Engineer: How does a small protein grip a surface where greasy side chains lie among charged and polar ones? That is the problem at this site on an anti-sigma factor antagonist from Acetobacteraceae.

The target sequence is: MQIATREVGKVLVIDLAGRLDSRTAGEVGDRIDAIGTGTAHQVVLNLSGLDFVSSAGLRVILRLARLLQSFGGELQIGAAQPMVAEVLRTAGFDSLLRIHATEADALRAFAA

The starting binder, a 63-residue minibinder, is: PDEFEEIIDEKADKIQRINSKPFKPDGEPSKKEYREDLKDFLTEIFEEIEKFKESKEEAEEEQ

Structure prediction before any mutation:
């Protein structure tokens, strides 16, 4: 499991690669909490490298979304692979946050 | 009531089918335990979605 961060303009992009499961969810959650204690308001979660997400992983994503919303910010998701995207939509994440086919689309949504 | 539980079961079934090839990392729950945990999460996110919608409605009313 790999976690990377990038700054694109004012947007913080978080790249997740590998598997987000019960073994890795704690590490990802801690990393996200450390980022959330800053002043980041606009975050894109790039899931292009994510092959699998379990219920533990879904909770981590929900926690990040809630944290940003509490600060007046927003989480958007981009580039999720078809299986992961279907899991996210089935769970109802498209009712809480915007999900895009690409990172570029998510970045454009923040720039609008 | 029963309609809510049916919706949660249907969502869990769909997600479990999509994830039917589980990885074998140490500490992963059994198939049955995973389903129960998934249903608990689906209930939790449904409540968060309802809170999100309600808070938007309250903000609009205060305008």
């Amino acid at each position: 499991m790999q976690i990377a961060t990038r700054e694109v303009g004012k947007v913080l992009v978080i790249d997740l690669a590998g598997r987000l499961d019960s073994r890795t969810a704690g590490e990802v959650g801690d990393r996200i909490d450390a980022i959330g204690t800053g002043t980041a308001h606009q975050v894109v979660l790039n899931l292009s490298g994510l092959d699998f997400v379990s219920s533990a992983g879904l909770r981590v994503i929900l926690r990040l979304a809630r944290l940003l919303q509490s600060f007046g910010g927003e989480l958007q998701i981009g580039a999720a692979q078809p299986m992961v995207a279907e899991v996210l939509r089935t769970a109802g994440f498209d009712s809480l946050l915007r999900i895009h086919a690409t990172e570029a689309d998510a970045l454009r949504a923040f720039a609008a | 009531p029963d309609e809510f539980e049916e919706i949660i079961d249907e969502k869990a079934d769909k997600i479990q089918r999509i994830n039917s090839k589980p990885f074998k990392p140490d500490g992963e729950p059994s198939k049955k335990e995973y389903r129960e945990d998934l249903k608990d999460f689906l209930t939790e996110i449904f409540e968060e979605i309802e809170k999100f919608k309600e808070s938007k409605e309250e903000a609009e009313e205060e305008q």

Analyst: Burying hydrocarbon generally helps, while burying a polar group without a partner costs energy. Here two binder helices and their connecting loop face a target patch that includes Leu58, Leu62, Val87, Ala91 and Phe93, bordered by Arg59 and Arg66. All structures and outcomes here are computed, not measured. Each candidate is compared with the baseline, the best design so far.

Engineer: Does Leu42Tyr in the binder's second helix weaken the interaction?

Analyst: Yes, the predicted interaction is far weaker. Leu42 rests on the target's Ala91, and with tyrosine the binder finds no reliable placement. The large, hydroxyl-tipped ring probably doesn't fit there, so leucine stays.

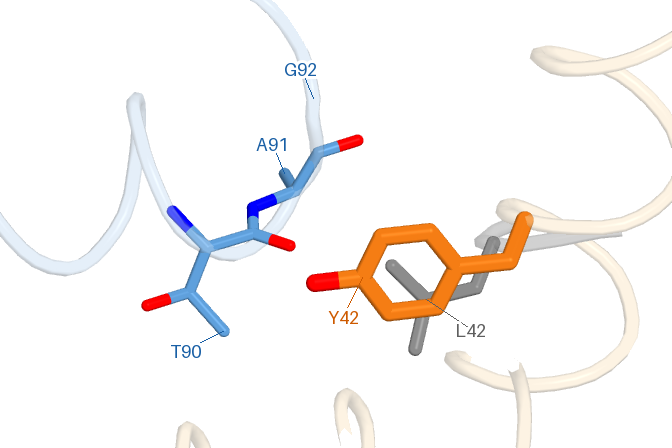
Leu42Tyr near the target's Thr90, Ala91 and Gly92, with the old side chain gray, the new one orange and target residues blue. The close-ups each come from a single predicted structure, whose polar contacts are dashed; the description keeps to bonds found in a majority of the models.

Engineer: Does Phe41Tyr confer improved recognition of the target?

Analyst: No, predicted recognition worsens, and the baseline stands. Phe41 lies against the target's Leu58, Arg59, Leu62 and Phe93, but tyrosine keeps only Leu58 and Arg59. The binder's Glu44 also loses its salt bridge to the target's Arg66. I infer that the added hydroxyl is poorly accommodated in this greasy spot.

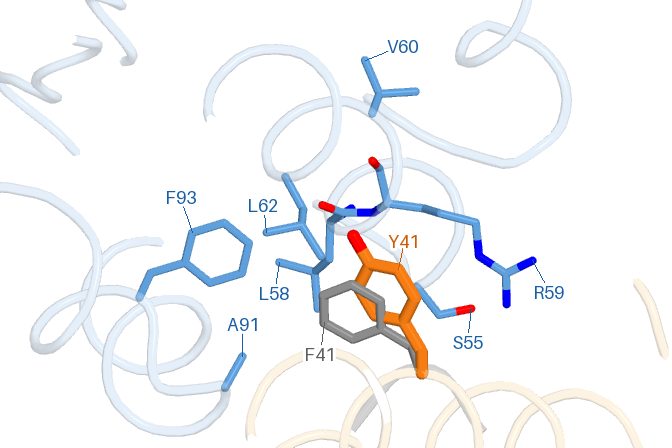
Phe41Tyr among target residues including Leu58, Arg59, Leu62 and Phe93.

Engineer: What happens to binding when the binder carries Asp40Glu?

Analyst: Predicted binding stays about level. Either acid only grazes the target's Arg59 from the second helix, so the extra length seems to offer little. We keep aspartate.

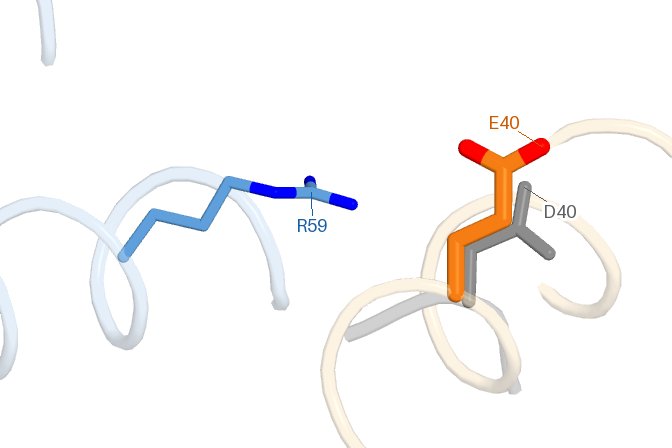
Asp40Glu beside the target's Arg59.

Engineer: Does Glu28Arg, in the binder's loop, weaken the interaction?

Analyst: No, the modelled interaction is essentially unaffected, so the substitution is set aside. Glu28 hydrogen-bonds to the target's Ser22 but sits near the like-charged Asp21. Arginine makes no lasting contact, and the lost bonds and relieved repulsion may cancel.

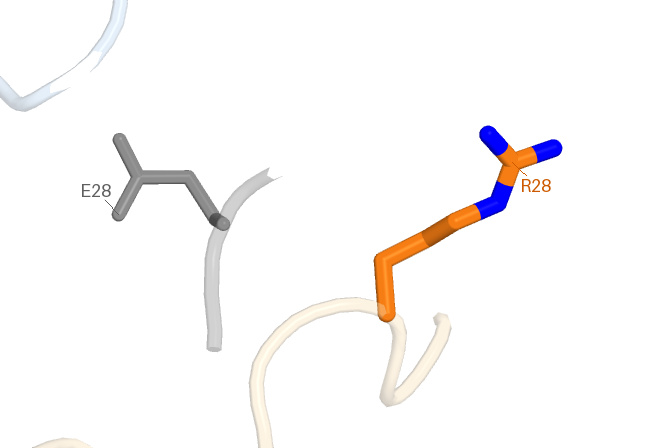
Glu28Arg with the old binder laid onto the new pose and no target residue close enough to draw.

Engineer: Does Tyr34Ala/Leu38Gln/Ile45Gln improve recognition?

Analyst: No, predicted recognition is much worse, and none is kept. In the second helix, Tyr34 and Leu38 cover the target's Ser55, while Ile45 meets its Leu62, Ala91, Phe93 and Leu96. The candidate has no dependable pose. Losing so much nonpolar surface is a plausible cause, though I can't single out one substitution.

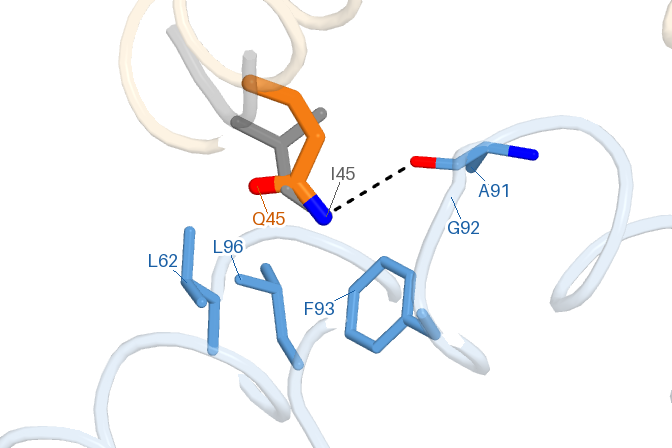
Ile45Gln with the target's Leu62, Ala91, Phe93 and Leu96.

Engineer: What happens to binding with Ile15Thr?

Analyst: It is predicted to deteriorate sharply, so isoleucine remains. From the first helix, Ile15 nestles against the target's Val87, Thr90 and Ala91, and with threonine no convincing complex forms. Both side chains are branched, which suggests that hydrocarbon bulk is what matters.

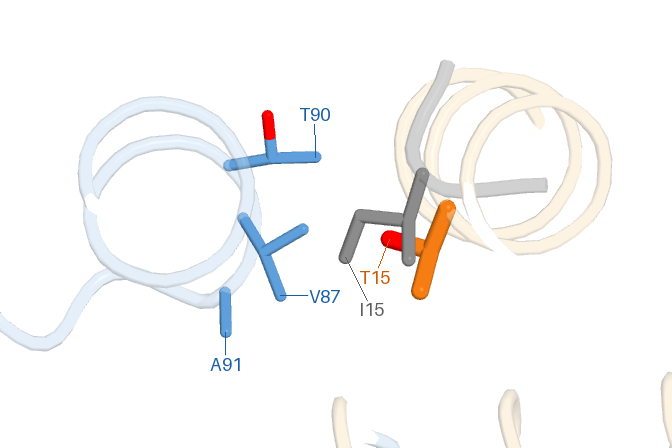
Ile15Thr facing the target's Val87, Thr90 and Ala91.

Engineer: Does Glu28Ile weaken the interaction?

Analyst: No, the computed interaction hardly changes. Isoleucine gives up glutamate's hydrogen bonds and merely brushes the target's Ser22, apparently finding little to pack against. The baseline is unchanged.

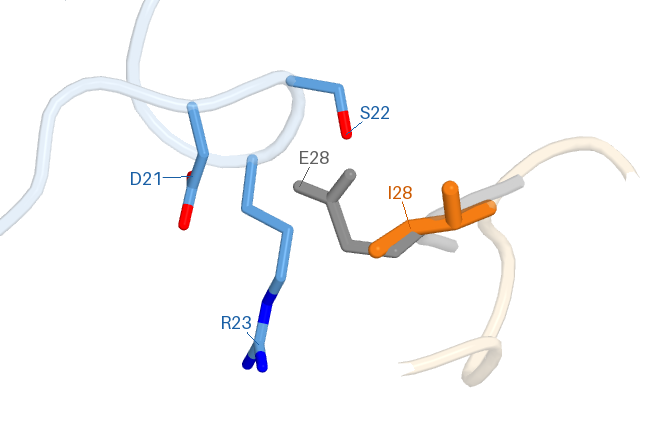
Glu28Ile near the target's Asp21, Ser22 and Arg23.

Engineer: Does Glu28Ser improve recognition?

Analyst: No, predicted recognition is about the same, and glutamate stays. Serine makes no persistent target contact. With acidic, basic, greasy and small polar residues all faring alike, this position seems to contribute little overall.

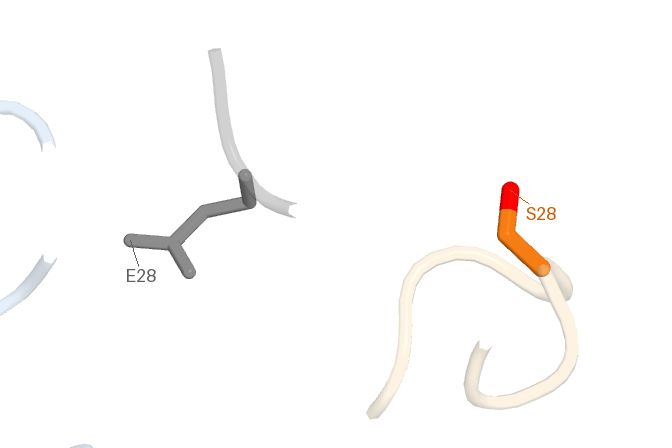
Glu28Ser with the old binder overlaid on the new pose and no target residue near enough to show.

Engineer: What happens to binding with Asn19Gln/Phe41Val/Ile45Leu?

Analyst: Predicted binding improves, and this becomes the baseline. In the first helix, Gln19 preserves asparagine's packing on the target's Phe52 and its hydrogen bond to the Val53 backbone. Val41 gives up the target's Leu62 and Phe93, keeps Leu58 and Arg59, and adds Ser55. Leu45 still covers the target's Leu62, Ala91 and Phe93, trading Leu96 for Gly92. The nonpolar pair may fit better, even though the binder's Lys14 loses a salt bridge to the target's Glu86, but the credit belongs to the set.

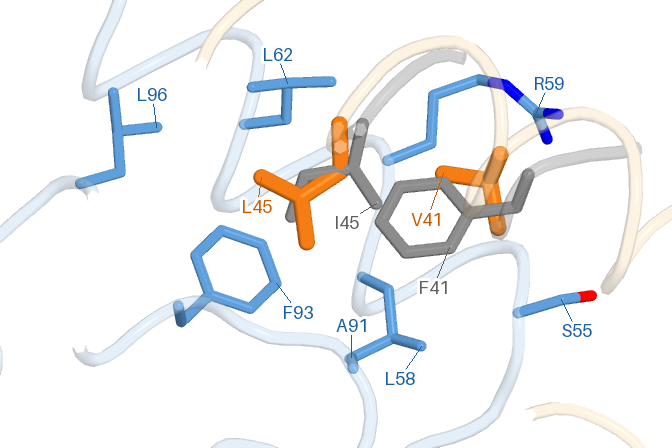
Phe41Val and Ile45Leu against target residues including Leu58, Leu62, Ala91 and Phe93.

Engineer: Does Pro29Arg/Leu38Phe/Leu42Val weaken the interaction?

Analyst: Yes, the prediction is far weaker, and all three are dropped. Loop position 29 has no stable target contact either way, and Val42 still meets the target's Ala91. Phe38 spreads from the target's Ser55 onto Ser54 and Leu58, while the binder's Tyr34 and Asp37 lose their hydrogen bonds to Ser55. The ring may crowd those neighbours, though its effect isn't isolated.

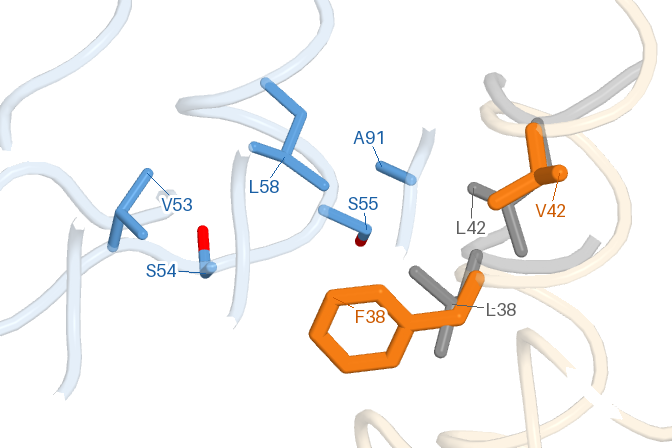
Leu38Phe and Leu42Val near the target's Ser54, Ser55, Leu58 and Ala91.

Engineer: Does Lys11Arg improve recognition?

Analyst: No, modelled recognition is essentially unchanged. From the first helix, lysine hydrogen-bonds to the backbone of the target's Thr90, whereas arginine leans on Thr90 and bonds to the Ala91 backbone. That looks like an even exchange, and lysine stays.

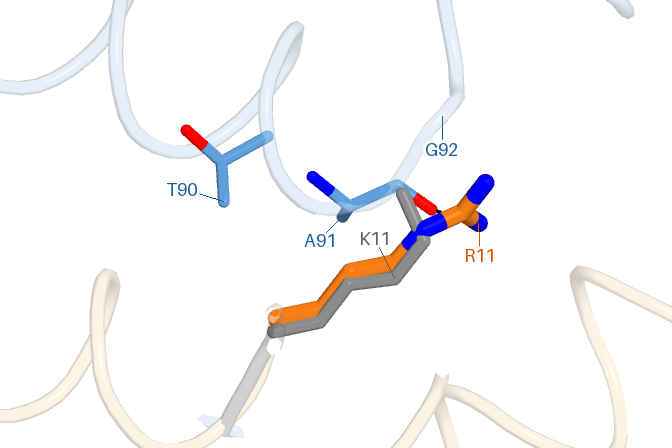
Lys11Arg beside the target's Thr90, Ala91 and Gly92.

Engineer: What happens to binding with Pro1Ser?

Analyst: Predicted binding improves, so Ser1 joins the baseline. Neither residue at this end of the binder holds any contact with the target, so the contacts don't explain the gain.

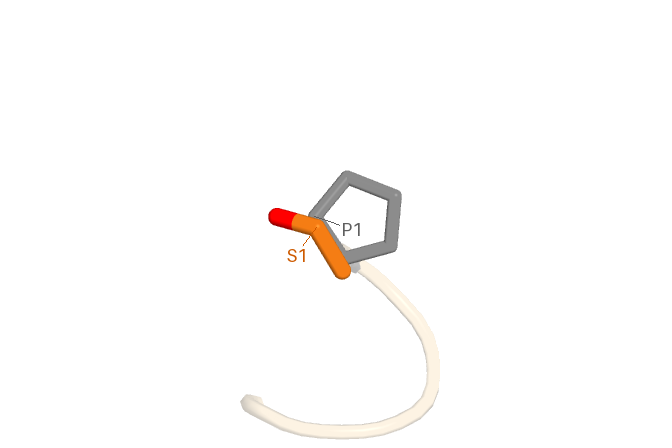
Pro1Ser, with no target residue close enough to draw.

Engineer: Does Pro22Arg weaken the interaction?

Analyst: No, the predicted interaction tightens, and we carry it forward. In the binder's loop, proline packs against the target's Phe52. Arginine keeps that contact, reaches the target's Met83, and makes a backbone hydrogen bond to its Arg19. The binder's Glu28 also gains hydrogen bonds to the target's Ser22 and Ser54. A longer side chain and a freer backbone may help the loop settle.

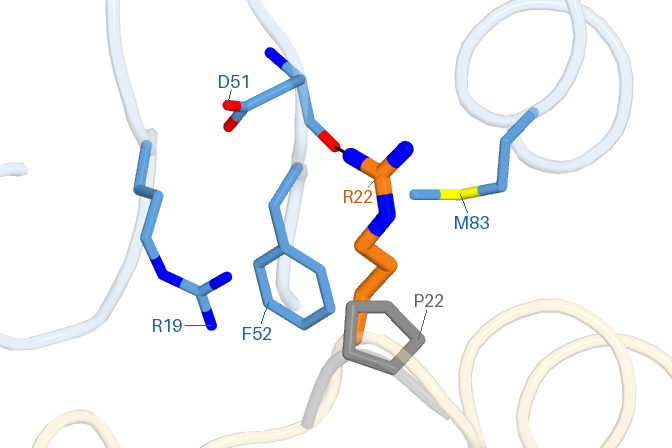
Pro22Arg with the target's Arg19, Asp51, Phe52 and Met83.

Engineer: Does Ile18Asp/Gly27Tyr/Glu48Tyr improve recognition?

Analyst: No, predicted recognition stays about level, and the baseline holds. Asp18, in the first helix, abandons packing on the target's Met83, Glu86 and Val87 and puts a like charge near Glu86. In the loop, Tyr27 replaces a backbone hydrogen bond to the target's Ser22 with packing on Asp21 and Arg23. Tyr48, in the second helix, exchanges a salt bridge to the target's Arg66 for a hydrogen bond to Gln69. Gains may be masking losses, so none is shown to be harmless alone.

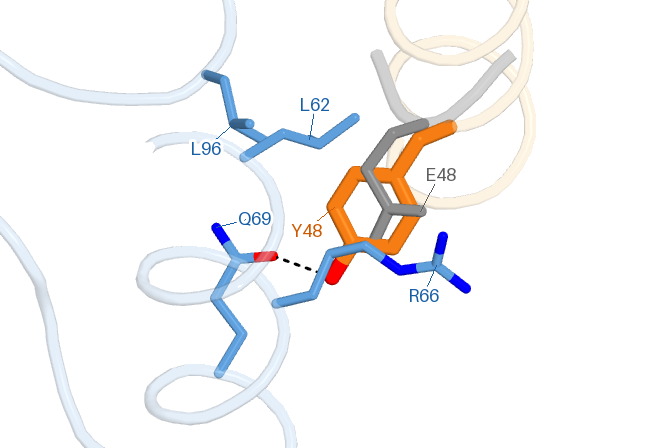
Glu48Tyr among the target's Leu62, Arg66, Gln69 and Leu96.

Engineer: What happens to binding with Ile18Lys/Phe23Trp/Val41Asp?

Analyst: It is expected to deteriorate, so these are discarded. Lys18 only skims the target's Met83, Glu86 and Val87, where isoleucine packs. In the loop, Trp23 rests on the target's Phe52, which phenylalanine hardly reaches. Asp41 gains a salt bridge to the target's Arg59 but loses Ser55 and Leu58. The new charge pair may not repay the lost packing, though the causes can't be separated.

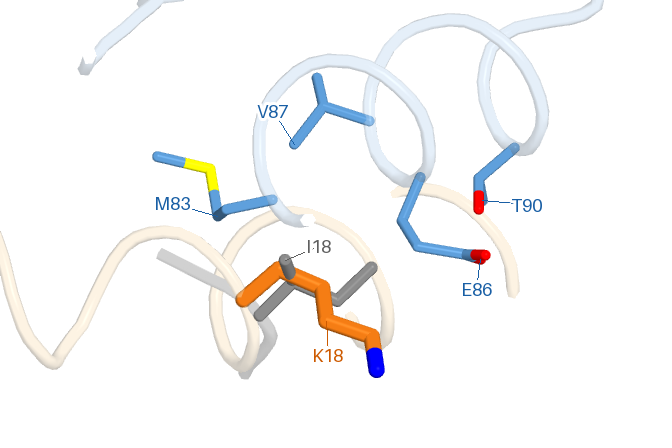
Ile18Lys beside the target's Met83, Glu86, Val87 and Thr90.

Engineer: Does Tyr34His weaken the interaction?

Analyst: No, the computed interaction is much the same. Both rings lie on the target's Ser54 and Ser55 and hydrogen-bond to the Ser55 backbone, so histidine seems able to do the same job. We keep tyrosine.

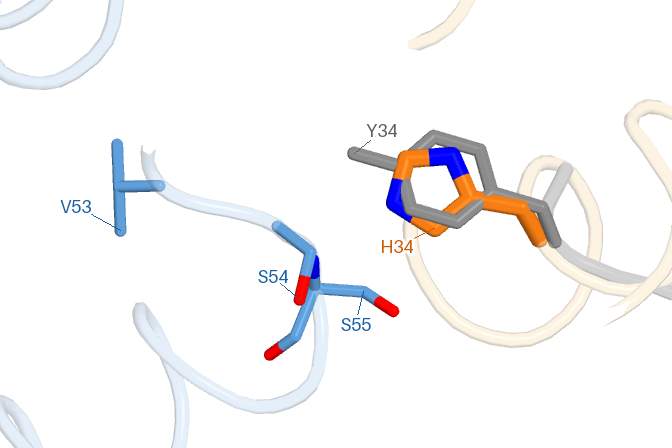
Tyr34His near the target's Val53, Ser54 and Ser55.

Engineer: Does Ile15Asn/Gln19Ile/Tyr34Gln improve recognition?

Analyst: No, predicted recognition is far worse, and the baseline stays. Asn15 loses the target's Val87. Ile19 adds packing on the target's Ser54 and Val87 but cannot hydrogen-bond to Val53. Gln34 scarcely reaches the target's Ser55. The earlier threonine result makes a polar residue at binder position 15 a suspect, but all three may contribute.

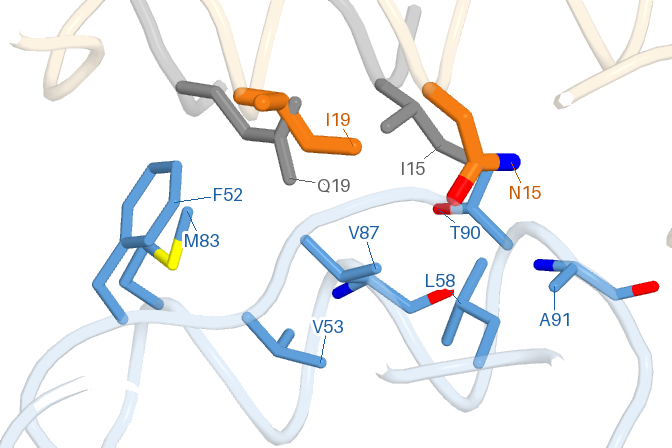
Ile15Asn and Gln19Ile with target residues including Phe52, Val53, Val87 and Ala91.

Engineer: What happens to binding with Gly27Ser?

Analyst: Predicted binding improves, and the substitution is kept. Glycine makes a backbone hydrogen bond to the target's Ser22, while serine instead packs against its Arg23. Farther away, the binder's Leu45 gains the target's Leu96, and the binder's Glu28 lets go of the target's Ser54. A small shift in seating may be responsible.

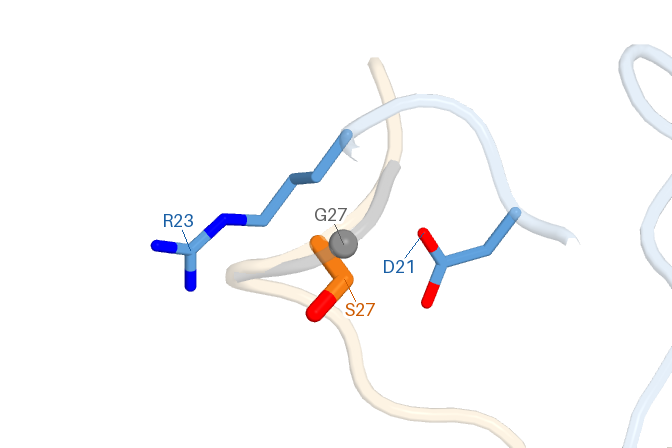
Gly27Ser next to the target's Asp21 and Arg23.

Engineer: Which design comes out best overall?

Analyst: The one carrying Pro1Ser/Asn19Gln/Pro22Arg/Gly27Ser/Phe41Val/Ile45Leu. It is predicted to bind far better than the start, with a confidently modelled interface.

Its sequence is: SDEFEEIIDEKADKIQRIQSKRFKPDSEPSKKEYREDLKDVLTELFEEIEKFKESKEEAEEEQ

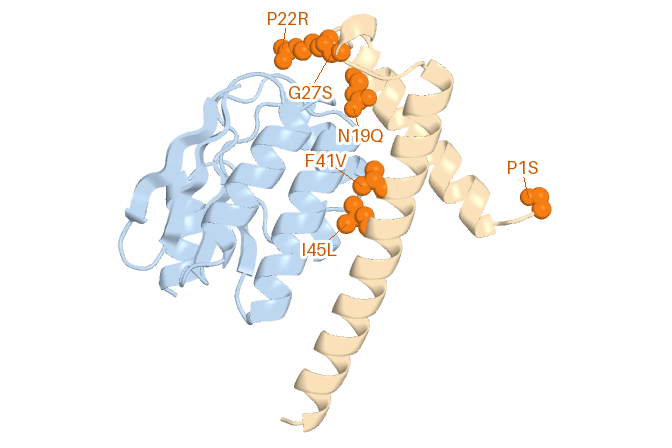
The whole final complex, with the target pale blue, the binder pale orange and side chains that differ from the start as orange spheres.

Engineer: So what does this target want from a binder?

Analyst: The predictions favor aliphatic side chains at the centre: the binder's Ile15 and Leu42 by the target's Ala91, and its Val41 and Leu45 across the target's Leu58, Leu62 and Phe93. Around the target's Ser55, they favor retaining the binder's Leu38, Asp37 and a hydrogen-bonding ring at position 34. A side-chain amide at binder position 19 reaches the target's Val53 backbone.

At the rim, the binder's Glu44 and Glu48 pair with the target's arginines, though neither is tested alone. In the binder's loop, the predictions favor Arg22 and Ser27, while position 28 is tolerant.

They disfavor threonine at binder position 15, tyrosine at 41 or 42, and combinations that swap central hydrocarbon for polar groups. An added salt bridge or extra contact is no guarantee of stronger predicted binding when the surrounding fit suffers.